Substitutions in an antibody Fv against a Thiothrix TubC N-terminal docking domain-containing protein

Target, the TubC N-terminal docking domain-containing protein from Thiothrix: MTLSDCLQSMQGFGVTLQRNGDGLAIQSNAFKPTDQQKAILKAHKPLLLAILPDRAGQPIGALLDALEVYQERAAILAESNLDPLTIERIALDQAQRVLLPNGKAQPC

Starting Fv, numbered sequentially along each chain: VH: EVQLQQSGPELVKPGASVKMSCKASGYNFTIDFMHWNKQSHGKSLEWIGYILPEYGFAGYNHKFKGKATLTVDKSSSTAYMDVRTLTSEDSAVYYCGRYNILKPSYWGQGTTLTVSS VL: DVLMTQTPLSLPVSLGDQASISCRSSQTLKTIRGNNRLEWYLQKPGQSPKLLIYKATNRDSGVPDRFSGSGSGTDFTLKISRVEAEDLGVYYCFQSKGLRATFGGGTKLEIK

Predicted structure:
């Protein structure tokens, strides 16, 4: 099960994900993630924390949009001469801007 | 409202270079790819390349590598295409377009380039 | 690169006919959200291409409901239920999923 499959399986239940510093919180009224869903989220926690704005819960659909931008940028830039760390930084920056509707980068 | 305003028509001699512009408004210029396309008279659209304005990074169709150069000026929200060593085969209408994997595309009105002796 | 194959290349019609244009991609255009990154454009003579359909099935604002898009994955269709004079021109499919954007070769919709 990929991160994308996991997030898709959580859609439609009013779930949001929120970064709280180095923590990842799942917020919902009635949804309880399975052990498999928790394991997938834990395995991808560094990527999720890198994309999510701090203390601003995001619906699953918005996260799927941000992840799609991340994957697209990484795939396009992989055909360049840029080093892998630069590619990752650009892909993360572009994904973060999906969750900041005015397109501003997060302050460093 | 998204708008892409392209520079006016150009009449140039073979061997010269031309630089055309595409001024963007109504969206955040820095986050979306800007694409450029060529349409020769009576022909289909041909993709030239893209630029990612925040970083100035450009990728090109191999056919146009060395022929076209894409740049941006972020402060004026303007994309540029420089076409060098012009021949009659470069005569075409050139379009800039904003593409986004999440949103509909928008296109400029086109810049007509005529290369004539 | 994603190859876009568009058929037919020329589609002669009478006004009031139904028209159907096919577009096939070499790779799936379906995103992780299940949307298809396939757009349809109409280019009238002397004009820039105008968006008709995005995400394979959604009409752009102001596009008449005689235009409909269908299909998923690699096979897509644009239908015009009753062709009007203003519909004549060249139709392009266009993919924007994840890689370099590409156009189909175009379909000229013209009067018999």
């Amino acid at each position: 099960m990929t991160l994308s499959d996991c997030l898709q399986s959580m859609q439609g239940f009013g779930v949001t994900l929120q970064r709280n510093g180095d923590g990842l919180a799942i917020q919902s009224n009635a949804f309880k993630p399975t052990d498999q869903q928790k394991a997938i989220l834990k395995a991808h926690k560094p990527l999720l924390l890198a994309i999510l704005p701090d203390r601003a819960g995001q619906p699953i659909g918005a996260l799927l949009d941000a992840l799609e931008v991340y994957q697209e940028r990484a795939a396009i830039l992989a055909e360049s001469n840029l080093d892998p760390l630069t590619i990752e930084r650009i892909a993360l920056d572009q994904a973060q801007r999906v969750l900041l509707p005015n397109g501003k980068a997060q302050p460093c | 409202e998204v708008q892409l305003q392209q520079s006016g028509p150009e009449l140039v001699k073979p061997g010269a270079s031309v630089k055309m512009s595409c001024k963007a408004s109504g969206y955040n210029f820095t986050i979306d790819f800007m694409h450029w396309n060529k349409q020769s008279h009576g022909k289909s659209l041909e993709w030239i390349g893209y630029i990612l304005p925040e970083y100035g990074f450009a990728g090109y169709n191999h056919k146009f590598k060395g022929k076209a150069t894409l740049t941006v000026d972020k402060s004026s929200s303007t994309a540029y295409m420089d076409v060098r060593t012009l021949t009659s085969e470069d005569s075409a209408v050139y379009y800039c377009g904003r593409y986004n994997i999440l949103k509909p595309s928008y296109w400029g009105q086109g810049t007509t380039l005529t290369v004539s002796s | 690169d994603v190859l876009m194959t568009q058929t037919p290349l020329s589609l002669p019609v009478s006004l009031g006919d139904q028209a159907s244009i096919s577009c096939r991609s070499s790779q799936t255009l379906k995103t992780i959200r299940g949307n298809n990154r396939l757009e349809w454009y109409l280019q009238k003579p002397g004009q820039s291409p105008k968006l008709l359909i995005y995400k394979a099935t959604n009409r752009d604002s102001g596009v008449p409901d005689r235009f409909s898009g269908s299909g998923s994955g690699t096979d897509f269709t644009l239908k015009i239920s009753r062709v009007e004079a203003e519909d004549l021109g060249v139709y392009y499919c266009f993919q924007s999923k994840g890689l370099r954007a590409t156009f189909g070769g175009g379909t000229k919709l013209e009067i018999k």

All structures and outcomes here are predictions, and none has been checked by experiment.

The first mutant, light L99P, is superior to the starting Fv by the score and becomes the template. The leucine only grazes target A75 and I76, whereas the proline rests against target E79. Its compact, rigid ring may seat CDR-L3 better on this surface.

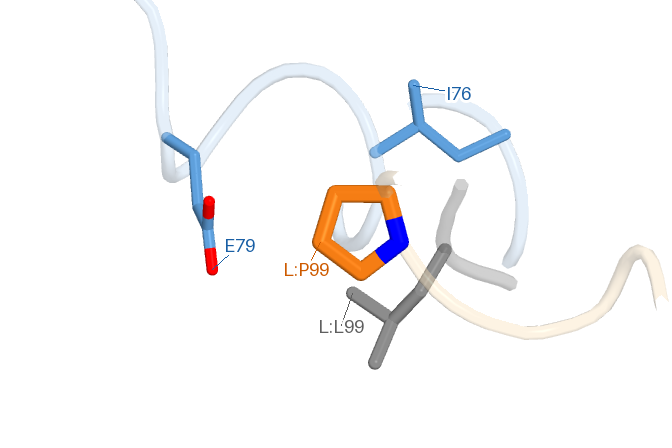
Light L99P near target I76 and E79, with the old side chain in gray laid onto the new pose, the new one in orange and target residues in blue. Throughout, dashed lines are the polar contacts of just the one model drawn; the text counts only contacts that most of the models share.

Light N35P scores about level with the template, which is retained. The asparagine hydrogen-bonds to target E68, while the proline has no lasting target contact, so this bond appears dispensable.

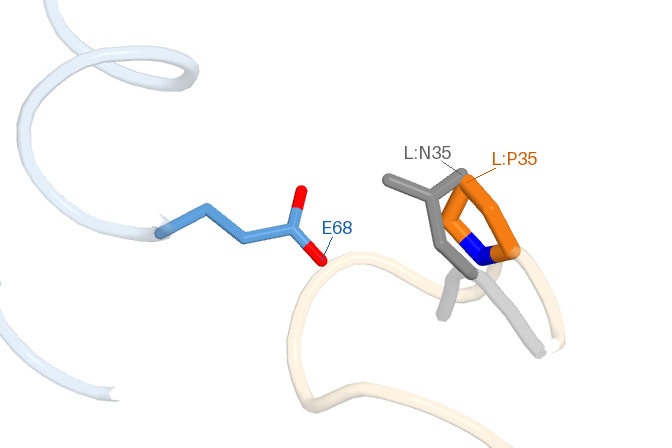
Light N35P beside target E68.

Heavy I31A/light N35K is inferior by the score and is dropped. The alanine keeps the backbone hydrogen bond to target R73 but gives up packing against target R97 and G103. The lysine hardly reaches target E68, and heavy N28 loses its bond to the backbone of target N102. Since the light N35 bond seems dispensable, the shortened heavy side chain is the likelier cause.

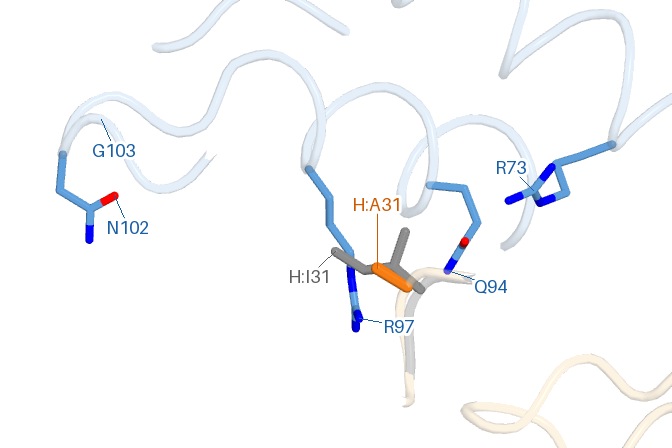
Heavy I31A with target R73, Q94, R97, N102 and G103.

The mutant heavy I31Q/Y50M/L102E is inferior by the score, leaving the template unchanged. The glutamine only brushes target R73 and R97, while the methionine covers target I76 as the tyrosine does. The glutamate replaces leucine packing against target D65, V69 and V98 with a negative charge beside that aspartate. Repulsion and lost packing may both contribute.

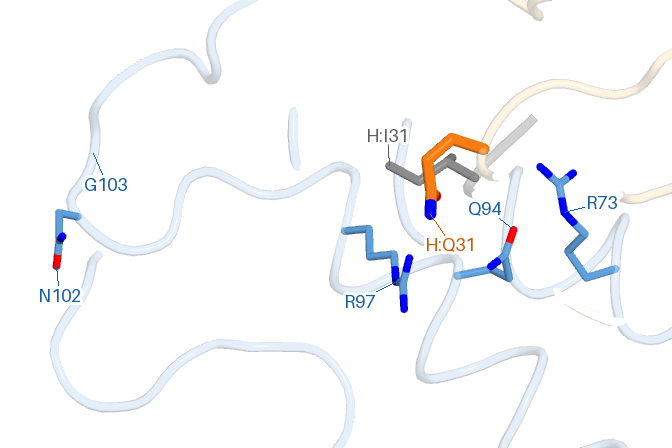
Heavy I31Q with target R73, Q94, R97, N102 and G103.

Heavy I31L/heavy F33Q/light D60F is superior by the score, and all three substitutions enter the template. The leucine preserves the isoleucine's backbone bond to target R73 and its packing against target R97 and G103. The glutamine trades aromatic contact with target R73 and I76 for a hydrogen bond to target E72. Light position 60 has no steady target contact in either form. A polar residue may suit the charged patch facing heavy position 33, though its effect is not isolated.

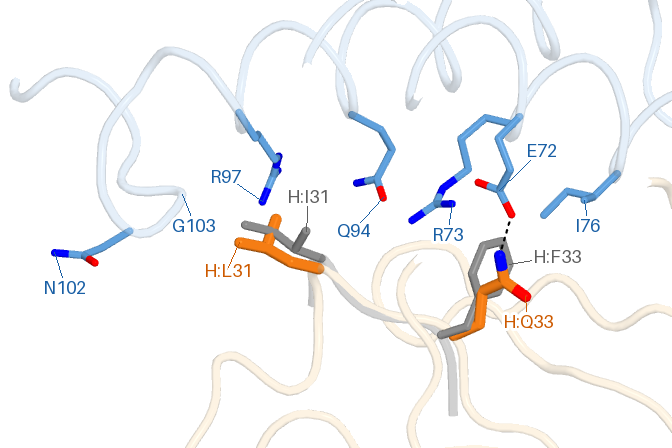
Heavy I31L/F33Q among target residues including E72, R73, I76 and R97.

By the score, light T31H/I32S/G98W is inferior, and it is set aside. The histidine lies against target E68 without the threonine's hydrogen bond. The serine makes a backbone bond to target Q8 but lacks the isoleucine's packing with target S4 and Q71. The tryptophan finds no stable partner, and light N35 loses its bond to target E68. A looser CDR-L1 fit is a plausible explanation.

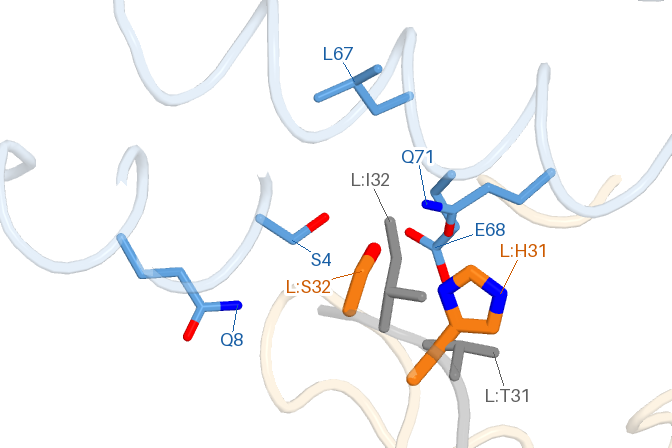
Light T31H/I32S with target S4, Q8, L67, E68 and Q71.

Heavy E54Q is inferior by the score, so the glutamate stays. Its salt bridge with target R97 dwindles to a glancing contact, and heavy Y55 loses a hydrogen bond to target Q94. Glutamine is nearly the same size as glutamate, which suggests that the negative charge matters here.

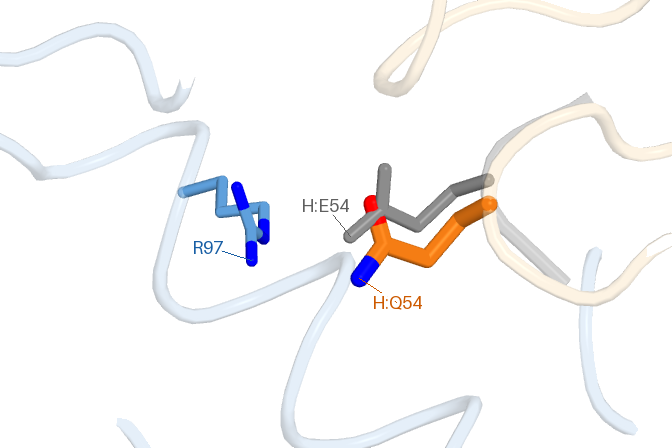
Heavy E54Q beside target R97.

Heavy I101L/light I32T/light G98R is far inferior by the score and is discarded. The leucine meets the same target residues as before: E68, V69 and E72. The threonine only skims target S4, Q8 and Q71, the arginine gains no lasting contact, and the light N35 bond disappears. Reduced hydrophobic bulk at light position 32 may contribute, but the contacts do not clearly explain so large a drop.

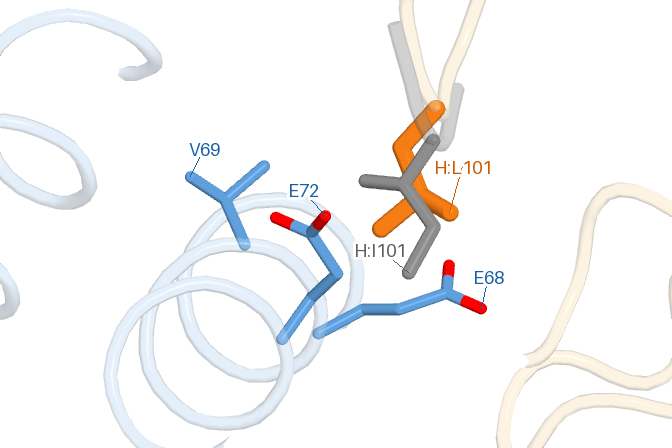
Heavy I101L with target E68, V69 and E72.

Light I32F is superior by the score and joins the template. Where the isoleucine contacts target S4 and Q71, the phenylalanine also reaches target L3, L67 and E68, and adds a backbone hydrogen bond to target S4. The broad ring seems to fill a site spanning two helical segments, consistent with the poorer showing of mutants carrying serine or threonine here.

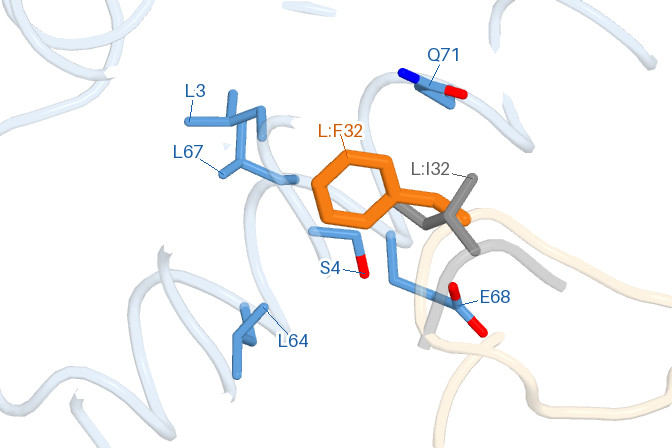
Light I32F with target L3, S4, L64, L67, E68 and Q71.

With heavy N28I/light R33F, the design is far inferior by the score, and the template stands. The isoleucine makes only faint contact with target N102 and G103. Removing the arginine costs a salt bridge with target D65 and packing against target L64. The new ring instead lies against target S4, L67, E68 and Q71, while light F32 loses target L3, L67 and E68. The adjacent phenylalanines probably compete for one site.

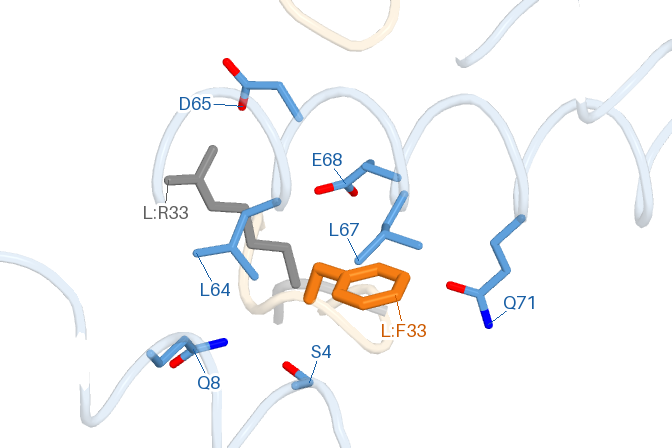
Light R33F among target residues including S4, L64, D65, L67, E68 and Q71.

Light R100V leaves the score essentially unchanged and is not adopted. The salt bridge with target E79 vanishes and the valine has no steady partner, while heavy I101 picks up contact with target E68. Either the bridge is worth little, as is common for exposed ion pairs, or the added packing offsets it.

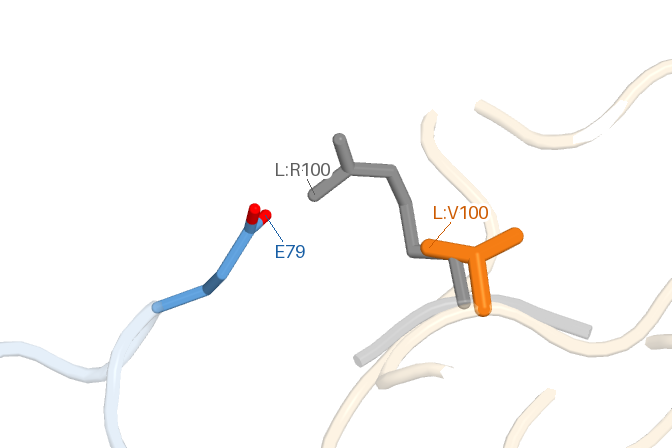
Light R100V beside target E79.

Heavy E54L/light N35F/light R100D is inferior by the score and is not carried forward. The leucine touches target R97 but cannot form the salt bridge. The phenylalanine swaps a hydrogen bond to target E68 for packing, and the aspartate loses the bridge to target E79. Nearby contacts are both gained and lost. Both light positions tolerate earlier single substitutions, so the missing charge at heavy position 54 is the leading suspect.

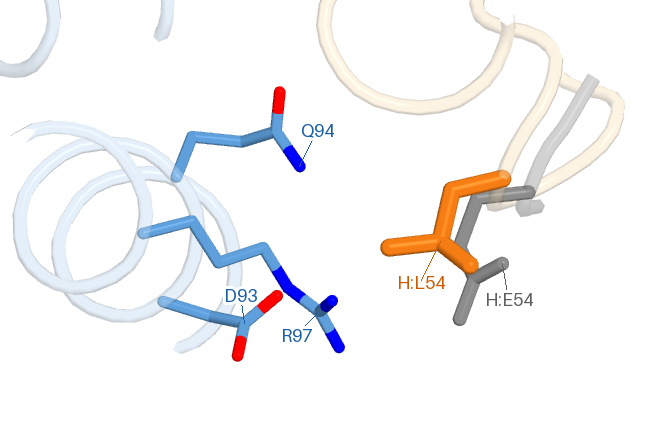
Heavy E54L with target D93, Q94 and R97.

Heavy F29W/heavy L52N/light P99E is comparable to the template by the score and does not replace it. Heavy position 29 has no settled target contact either way. The asparagine exchanges packing against target R73 and L77 for a hydrogen bond to target Q94. The glutamate contacts target I76 and E79 but brings a like charge near the latter. These gains and losses, with others nearby, may cancel.

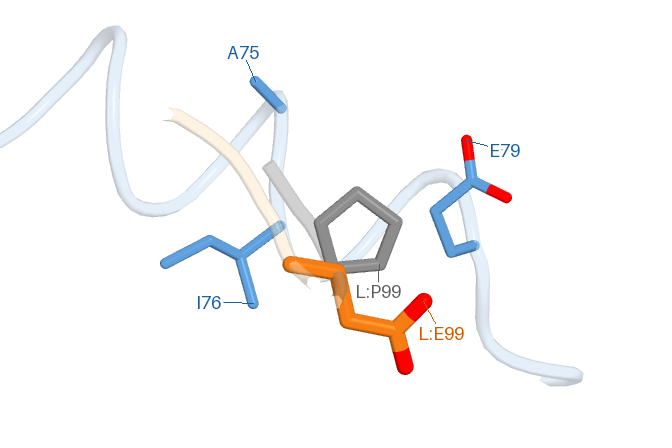
Light P99E with target A75, I76 and E79.

Heavy Q33D/light R33K is superior by the score and becomes the template. The glutamine, by now hydrogen-bonded to target R73, gives way to an aspartate that forms a salt bridge with it. The lysine keeps the arginine's backbone bonds to target Q8 and E68, its packing against target L64 and E68, and its bridge to target D65. Heavy Y55 loses its bond to target Q94. The new ion pair is the likelier source of the gain, although neither substitution is tested alone.

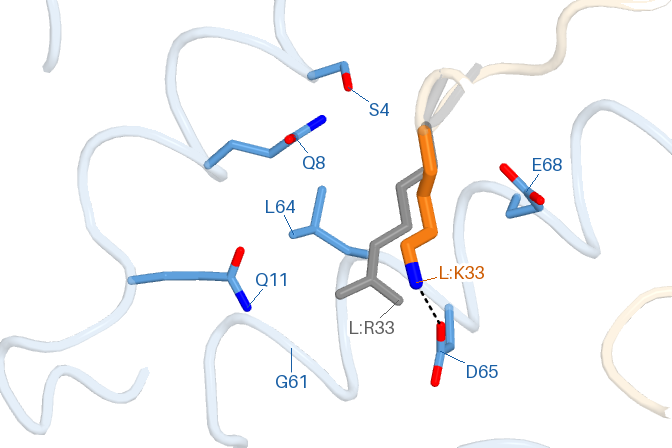
Light R33K among target residues including Q8, L64, D65 and E68.

Heavy I101L/light G98A roughly ties with the template by the score and is left out. The leucine retains packing against target V69, E72 and R73, and the alanine just grazes target I76. Light F32 and P99 gain contacts while light N35 loses its bond. This tolerance of leucine suggests that the earlier large drop owes more to light I32T or G98R, though the template differs.

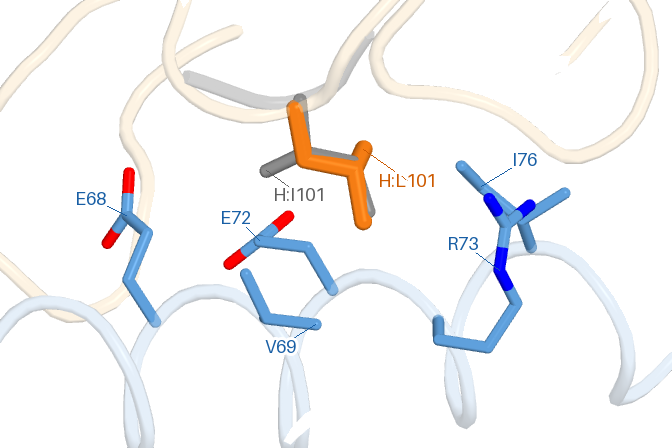
Heavy I101L with target E68, V69, E72, R73 and I76.

The best design carries heavy I31L/F33D and light I32F/R33K/D60F/L99P. It is far superior to the starting Fv by the score, and its interface is predicted with confidence.

Final sequence: VH: EVQLQQSGPELVKPGASVKMSCKASGYNFTLDDMHWNKQSHGKSLEWIGYILPEYGFAGYNHKFKGKATLTVDKSSSTAYMDVRTLTSEDSAVYYCGRYNILKPSYWGQGTTLTVSS VL: DVLMTQTPLSLPVSLGDQASISCRSSQTLKTFKGNNRLEWYLQKPGQSPKLLIYKATNRFSGVPDRFSGSGSGTDFTLKISRVEAEDLGVYYCFQSKGPRATFGGGTKLEIK

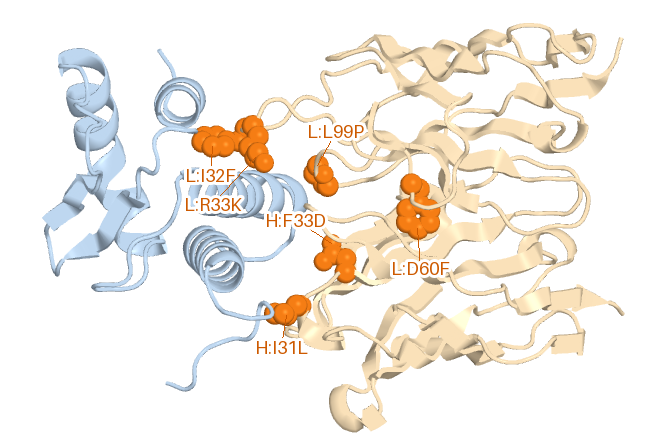
The whole final complex, with the target in pale blue, the binder in pale orange and side chains that differ from the start as orange spheres.

The predictions favor a binder that combines hydrophobic packing along the target's helices with complementary charges. That means acidic side chains at heavy 33 and 54, facing target R73 and R97, and a basic one at light 33, facing target D65. They favor phenylalanine at light 32 against target L3, L67 and Q71, and proline over leucine at light 99. Leucine or isoleucine suits heavy 31 and 101, and leucine suits heavy 102. The aromatic heavy Y50, Y55 and F57 cover target I76, I90, L77 and L82 in the model, though none is tested alone.

The polar contacts of light N35 and R100 appear optional. The changes to avoid, inferred partly from combined substitutions, are small or polar residues at heavy 31 and light 32, a neutral residue at heavy 54, an acid at heavy 102 beside target D65, and a second aromatic ring at light 33.